# Editing a minibinder against a Streptomycetaceae MORN repeat variant

A glutamine on one strand of the target stood out in this site, because side chains and backbone from three strands of the starting binder converged on it. The target was a MORN repeat variant from Streptomycetaceae, possibly a single domain of it, and the binder had 66 residues. All structures and outcomes here were computed, with a model's rating of the interface standing in for any measurement of binding.

Target sequence: MTRVNVDDPELDAELDQSVTYQGRLFTGETYEENPRTRVVVAETTYRDGLEDGPTRGWYPDGEIEFEGTVERGLPKGVWRSWHRNGRLAEEKEFGGRQGGVVALRRWSEDGELVEERTFGD

Starting binder: KLRRYHFFLGNIFLILTRVPDEDDDDDYYILTIFIFDDDNDDLYQITFVFTDDGELYIVSITIYRR

Modelled complex:
């Protein structure tokens, strides 16, 4: 899989949020590094110019901040985020008829469930 | 450098993309807002473009209906 740094000047975006690399619709991953630490802080997956696949972000110290999946530009499945201390902070599930949120769970920094909702139907 | 951000605000999903302008060093931003309307099974998509100096343009409004 082609992996391109977000600083690469050959990356470009169109008004429909599609991404090209060297003038062609991009298939592969982009990554962003923290300039001080050189730690990868974001990864995004594209297929034929549109986001399609896993998307991840990290805190500057390298701990996972969020993770989810995109299908043709829209969120899909369960998206998770974590507190700085490594404990799970949020789960947001996508999958309604138009791809909207169907469930949300949030936890405090000490791991207590503080919110749980379901949406639609 | 091309940067992309995802934001979730309840039933709203936003994609913000910073696009470098190779010709004059000014960057511009593409903001796409998806609004999920579960009651009517509609999806609304609104796209804005804006610049570092604060000019804002509405590019499109699209309604995806069942």

The glutamine, target Q17, met binder R4, I15, T17, I30 and T32. The binder's N-terminus lay along the target from V6 to A13, and its first strand reached the acidic E32 and E51. Binder F8, F13, F34 and F36 covered a largely nonpolar patch that included target L74, P75, W79 and F94. Each round edited binder residues in the best design so far.

## Round 1: D38→N/R66→K

D38→N/R66→K scored about level with the starting design, which was kept. Both loop positions only grazed the target. Binder N38 remained peripheral near target V101, while K66 sat close to the like charge of target R97 at no evident net cost.

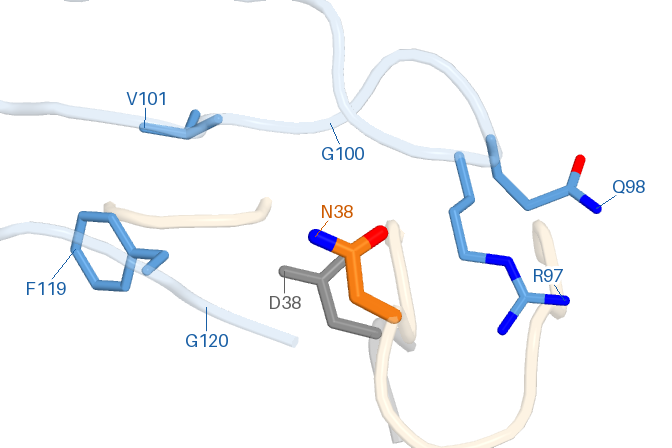
D38→N near target R97, V101 and G120, with the old side chain gray, the new one orange and target residues blue. Only one of the repeated predictions is pictured each time, with dashes for its possible hydrogen bonds; only those that persist from model to model count as bonds in the text.

## Round 2: K1→S/L2→F

K1→S/L2→F scored far above the starting design and was carried forward. Binder S1 still rested against target D7 and added backbone hydrogen bonds to D8 and L11. Binder F2 kept the leucine's contacts with target V6, L11, D12 and A13, and its larger ring also reached V19. The two probably anchored the N-terminus more firmly, though their contributions could not be separated.

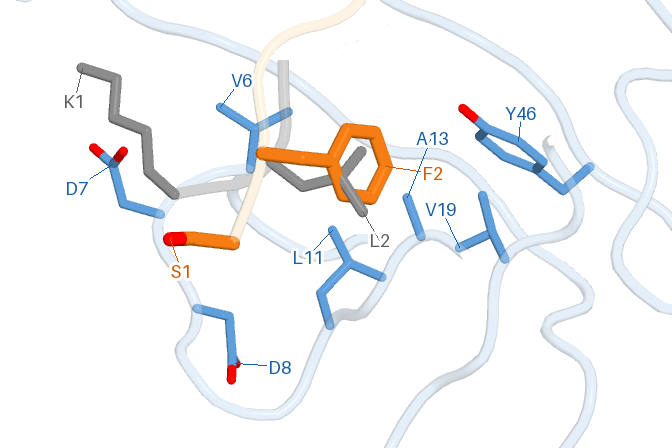
K1→S and L2→F beside target V6, D7, D8, L11, A13 and V19.

## Round 3: S1→K/V59→T

S1→K/V59→T scored far below the best design so far and was discarded. Binder K1 lay across target V6 to P9 and bonded to the backbone of L11, but the serine's backbone pairing was gone, as was the bond from binder F2 to target V6. Neither residue at binder position 59 held a steady contact, so the loosened terminus seemed the likelier cause.

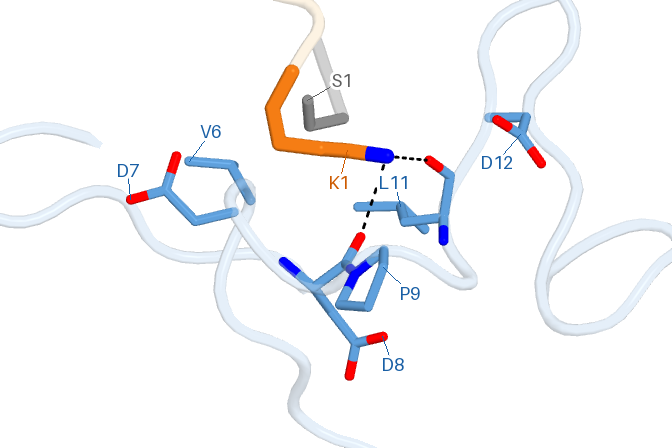
S1→K alongside target V6, D7, D8, P9 and L11.

## Round 4: L31→K/T32→V

With L31→K/T32→V the design scored far below the best so far and was dropped. The model could not place it reliably on the target. Binder T32 had hydrogen-bonded to target Q17, which valine's side chain cannot do. Binder L31 had only brushed Q17, so a charge there may instead have disturbed the binder's own fold.

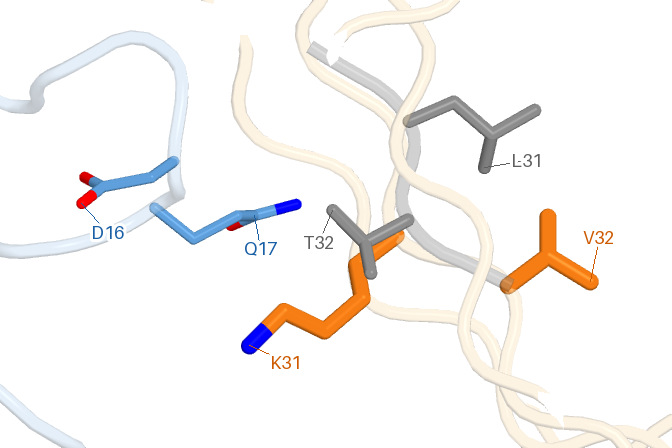
L31→K and T32→V near target D16 and Q17.

## Round 5: H6→K/D38→F

H6→K/D38→F left the score essentially unchanged and was not kept. Binder K6 replaced the histidine's hydrogen bond to target E51 with a salt bridge and also touched T55. Binder F38 settled against target V101 and F119. Losses elsewhere, including binder F13 against target L74 and F36 against Q98, may have offset these gains.

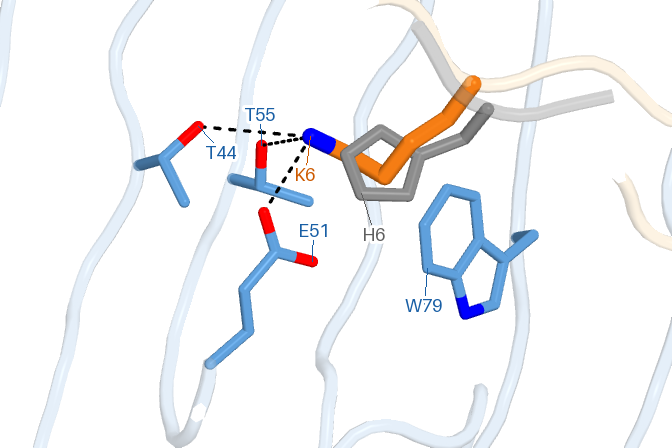
H6→K among target T44, E51, T55 and W79.

## Round 6: Y5→R/F34→I

Y5→R/F34→I scored above the best design so far and replaced it. Binder Y5 had made no lasting contact, whereas R5 formed a salt bridge with target E32, already paired with binder R3. Binder I34 kept the phenylalanine's contact with target L74, and binder L43 joined it as F13 withdrew. Either the added charge pairing or the repacking around L74 could have helped.

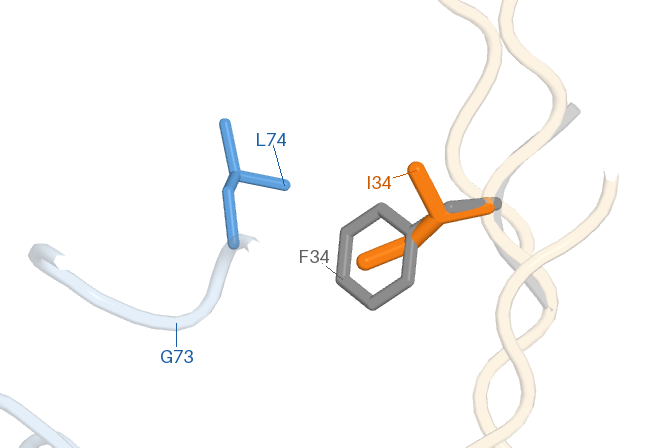
F34→I next to target G73 and L74.

## Round 7: R3→V/Y28→W

R3→V/Y28→W scored below the best design so far and was set aside. Binder R3 had lain against target V6 and formed salt bridges with D7 and E32, while the short, neutral valine scarcely reached E32. Binder W28 met target L15 more fully than tyrosine had, but apparently could not make up for the missing charge.

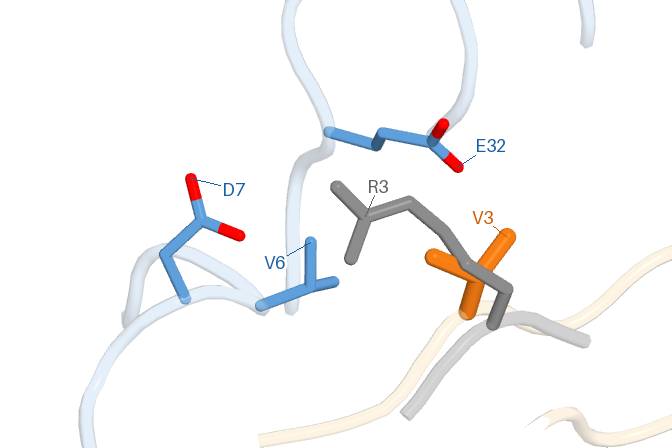
R3→V with target V6, D7 and E32.

## Round 8: F2→L/I30→G

The design carrying F2→L/I30→G scored far below the best so far and went no further. Binder L2 still touched target V19 but lost L11, and binder S1 lost its backbone bonds. Binder G30 gave up the isoleucine's packing against target L15 and Q17, along with its backbone bond to Q17. Glycine also tends to weaken a strand, so both edits were plausible contributors.

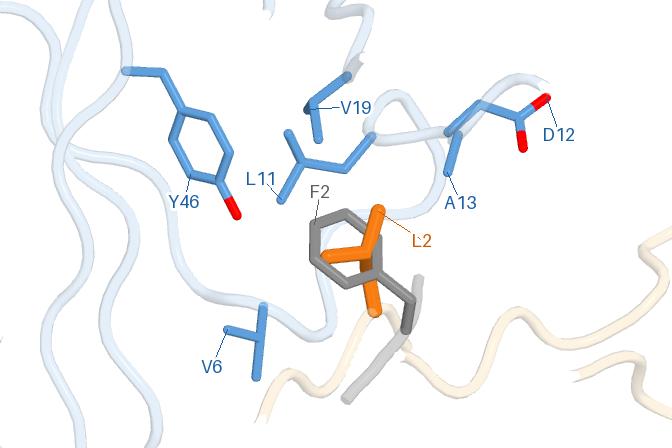
F2→L among target V6, L11, D12, A13 and V19.

## Round 9: N11→L/I34→G

N11→L/I34→G also scored far below the best design so far and was rejected. Binder N11 had only skimmed target V101, and leucine found no stable partner. Binder G34 had no side chain to cover target L74. Binder F13 moved onto L74, but it and F36 both left target P75, suggesting that I34 had supported the surrounding nonpolar cluster.

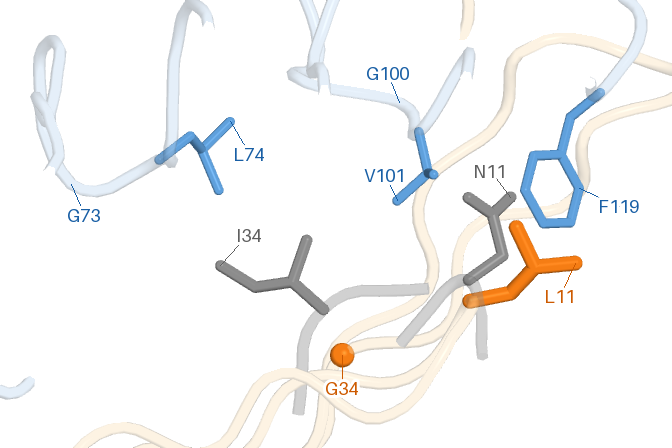
N11→L and I34→G near target G73, L74, G100 and V101.

## Round 10: F8→N/Q45→R

F8→N/Q45→R scored above the best design so far and became the new reference. Binder N8 gave up the ring's contacts with target P75 and W79, stayed against K92 and F94, and hydrogen-bonded to E90 and K92. An amide can both donate and accept hydrogen bonds, which probably suited this charged rim. Binder R45 reached the backbone of target G73, where glutamine had held no steady contact, so it too may have contributed.

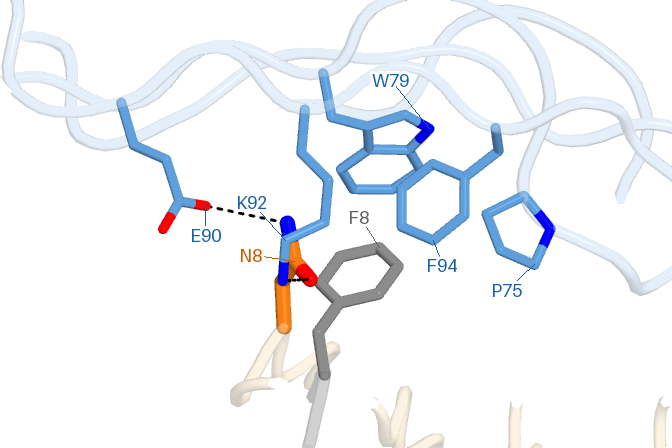
F8→N with target P75, W79, E90, K92 and F94.

## Round 11: S1→K/N8→F

S1→K/N8→F scored far below the best design so far, and neither edit was retained. Binder K1 lost the backbone bonds to target D8 and L11, and binder F2 again lost its bond to target V6. Binder F8 regained target W79 but could not hydrogen-bond to E90 and K92 as asparagine had. The bond from binder R45 to target G73 also disappeared, so the damage was spread across the interface.

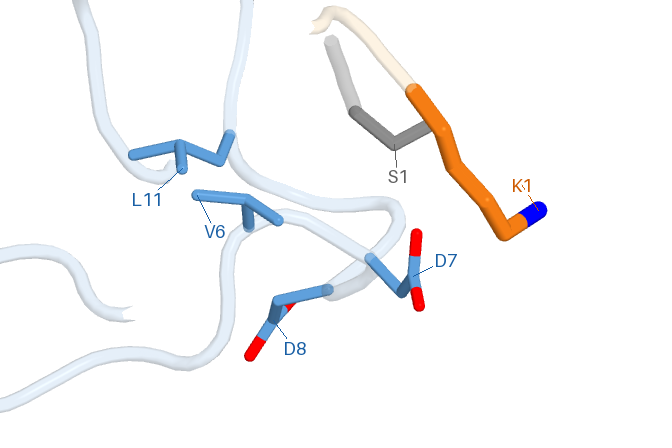
S1→K beside target V6, D7, D8 and L11.

## Round 12: L31→F/V49→L

L31→F/V49→L roughly tied with the best design so far, which stayed in place. Binder F31 remained at the fringe of target Q17, and L49 leaned on target L15 as valine had. Both positions seemed to tolerate a larger nonpolar residue, although binder Y28 slipped off target L15 and L43 off L74.

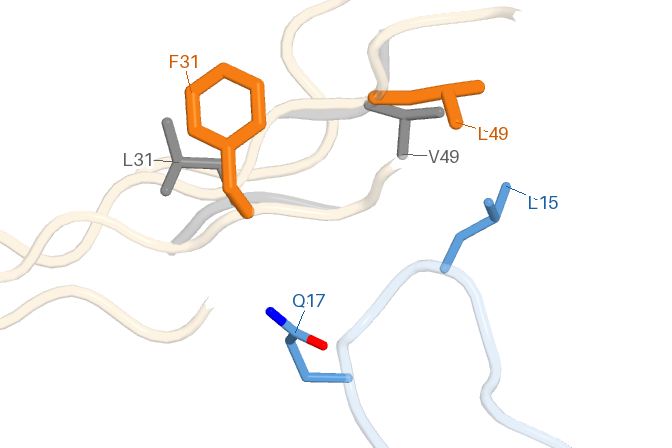
L31→F and V49→L near target L15 and Q17.

## Round 13: F13→E/T32→I

After F13→E/T32→I, the design scored far below the best so far and was abandoned. Binder E13 kept target P75 but lost W79, putting a charge where a ring had covered nonpolar surface. Binder I32 touched target Q17 without the threonine's hydrogen bond, and binder R4 lost its bonds to target Q17 and Y46. As in round 4, a large drop accompanied removal of the hydroxyl, but again with a second edit present.

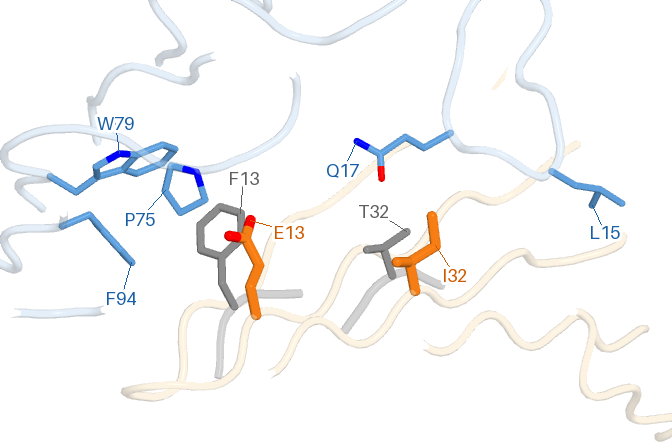
F13→E and T32→I with target L15, Q17, P75, W79 and F94.

## Round 14: S1→K/F36→Y

S1→K/F36→Y scored below the best design so far and was not adopted. Binder K1 touched only target P9, and the backbone bonds from the binder's first two residues were lost. Binder Y36 kept target F94 and G100 but left P75 and V101, perhaps because its hydroxyl fitted poorly among nonpolar groups.

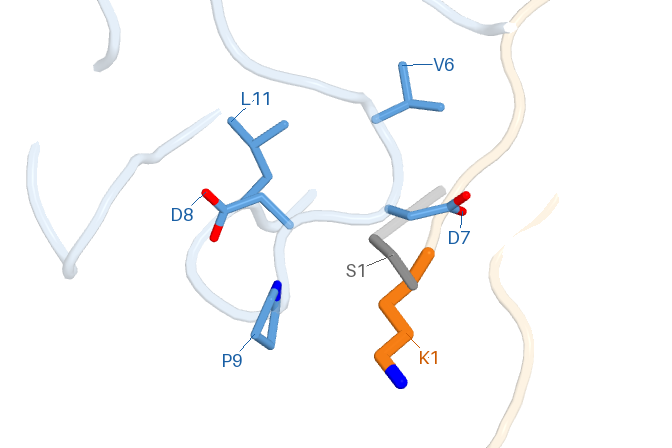
S1→K near target V6, D7, D8, P9 and L11.

## Round 15: T17→N/F36→M

T17→N/F36→M scored far below the best design so far and was discarded. Binder N17 still hydrogen-bonded to target Q17, while M36, like the tyrosine, lost target P75 and V101. Bonds from binder N8 to target E90 and from R45 to G73 also broke. This suggested a wider shift in the pose, since the local changes alone hardly explained so large a drop.

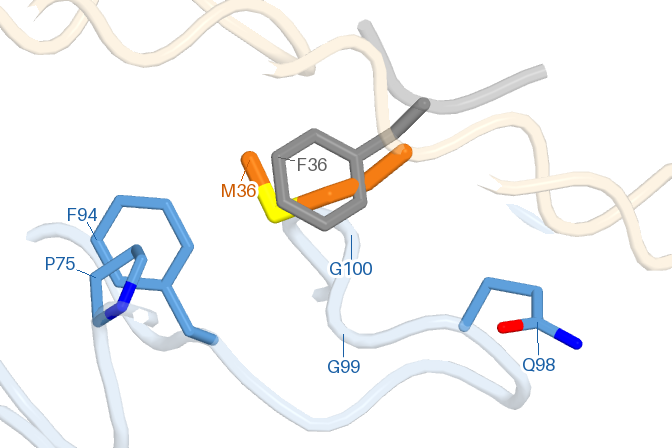
F36→M near target P75, F94 and G100, with the old binder laid onto the new pose.

## Round 16: I33→L/R66→N

I33→L/R66→N scored on a par with the best design so far and was not taken up. Binder position 33 had no consistent target contact with either side chain. Binder N66 lost the arginine's hydrogen bond to the backbone of target Q98, and binder N8 lost its bond to target E90. Neither bond appeared essential in this setting.

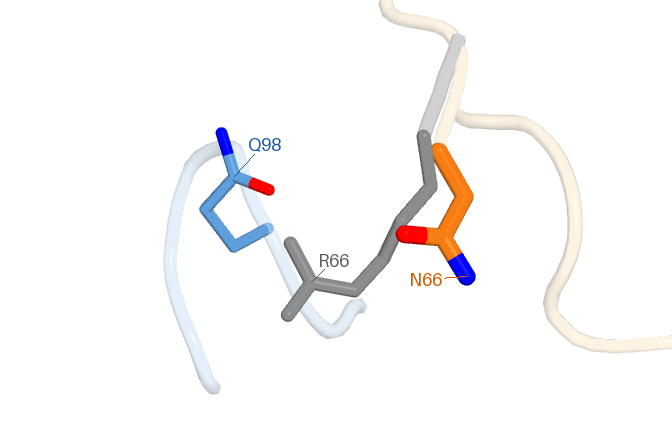
R66→N next to target Q98.

## Round 17: H6→G/R66→H

H6→G/R66→H scored far below the best design so far and was rejected. Binder G6 lost the histidine's contacts with target E51 and T55, and the salt bridge from binder R4 to target E51 went too. Binder H66 traded target Q98 for a hydrogen bond to R97. Since other replacements at position 66 had been tolerated, glycine in the first strand was the likelier cause.

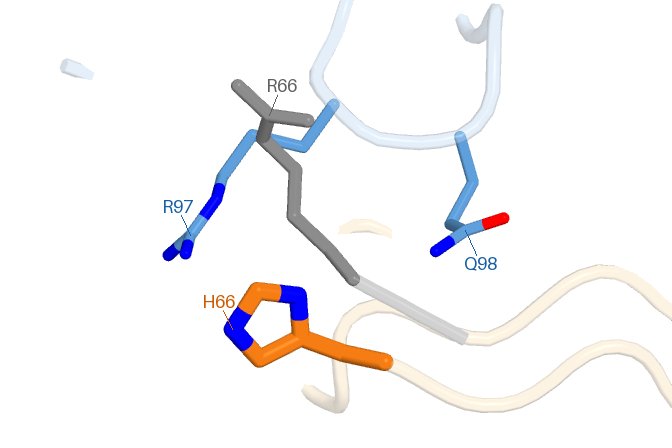
R66→H beside target R97 and Q98.

## The best design

The round 10 design was the best overall, carrying K1→S/L2→F/Y5→R/F8→N/F34→I/Q45→R. It scored far above the start, and its interface was predicted with confidence.

Final binder: SFRRRHFNLGNIFLILTRVPDEDDDDDYYILTIIIFDDDNDDLYRITFVFTDDGELYIVSITIYRR

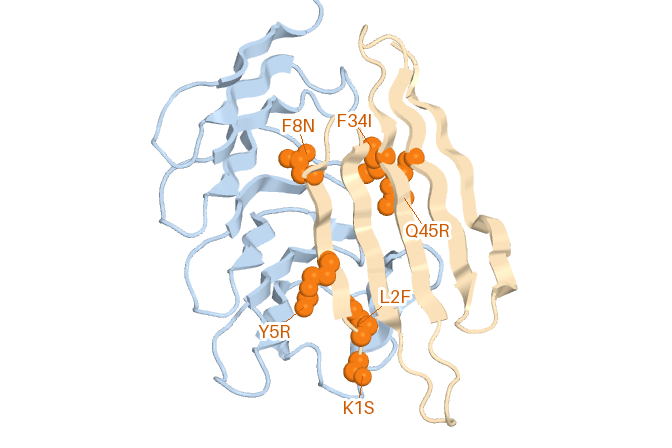
The whole final complex, with the target pale blue, the binder pale orange and side chains that differ from the start as orange spheres.

## What this target wants from a binder

Edits always came in pairs, so preferences at single positions remained inferences. The predictions favored an N-terminus paired with the target's backbone, with serine at binder position 1 and phenylalanine at 2 against target L11 and V19. Every return to lysine at position 1 scored lower, despite the acidic residues nearby.

Along the first strand, they favored arginines at binder positions 3 to 5, facing target D7, E32 and E51, and histidine or possibly lysine at 6. Asparagine at binder position 8 suited target E90 and K92. Around target Q17, the preferred arrangement kept binder R4, the hydroxyls of T17 and T32, and the backbone bonds from I15 and I30.

The nonpolar patch was best covered by binder F13 on target P75 and W79, I34 on L74, and F36 on P75, F94 and V101, with R45 reaching target G73 at its edge. Binder positions 33, 38, 49 and 66 tolerated some change without gain. The predictions argued against glycine in the contacting strands, charge at binder positions 13 or 31, a nonpolar residue at 3 or 32, and replacing the phenylalanine at 36.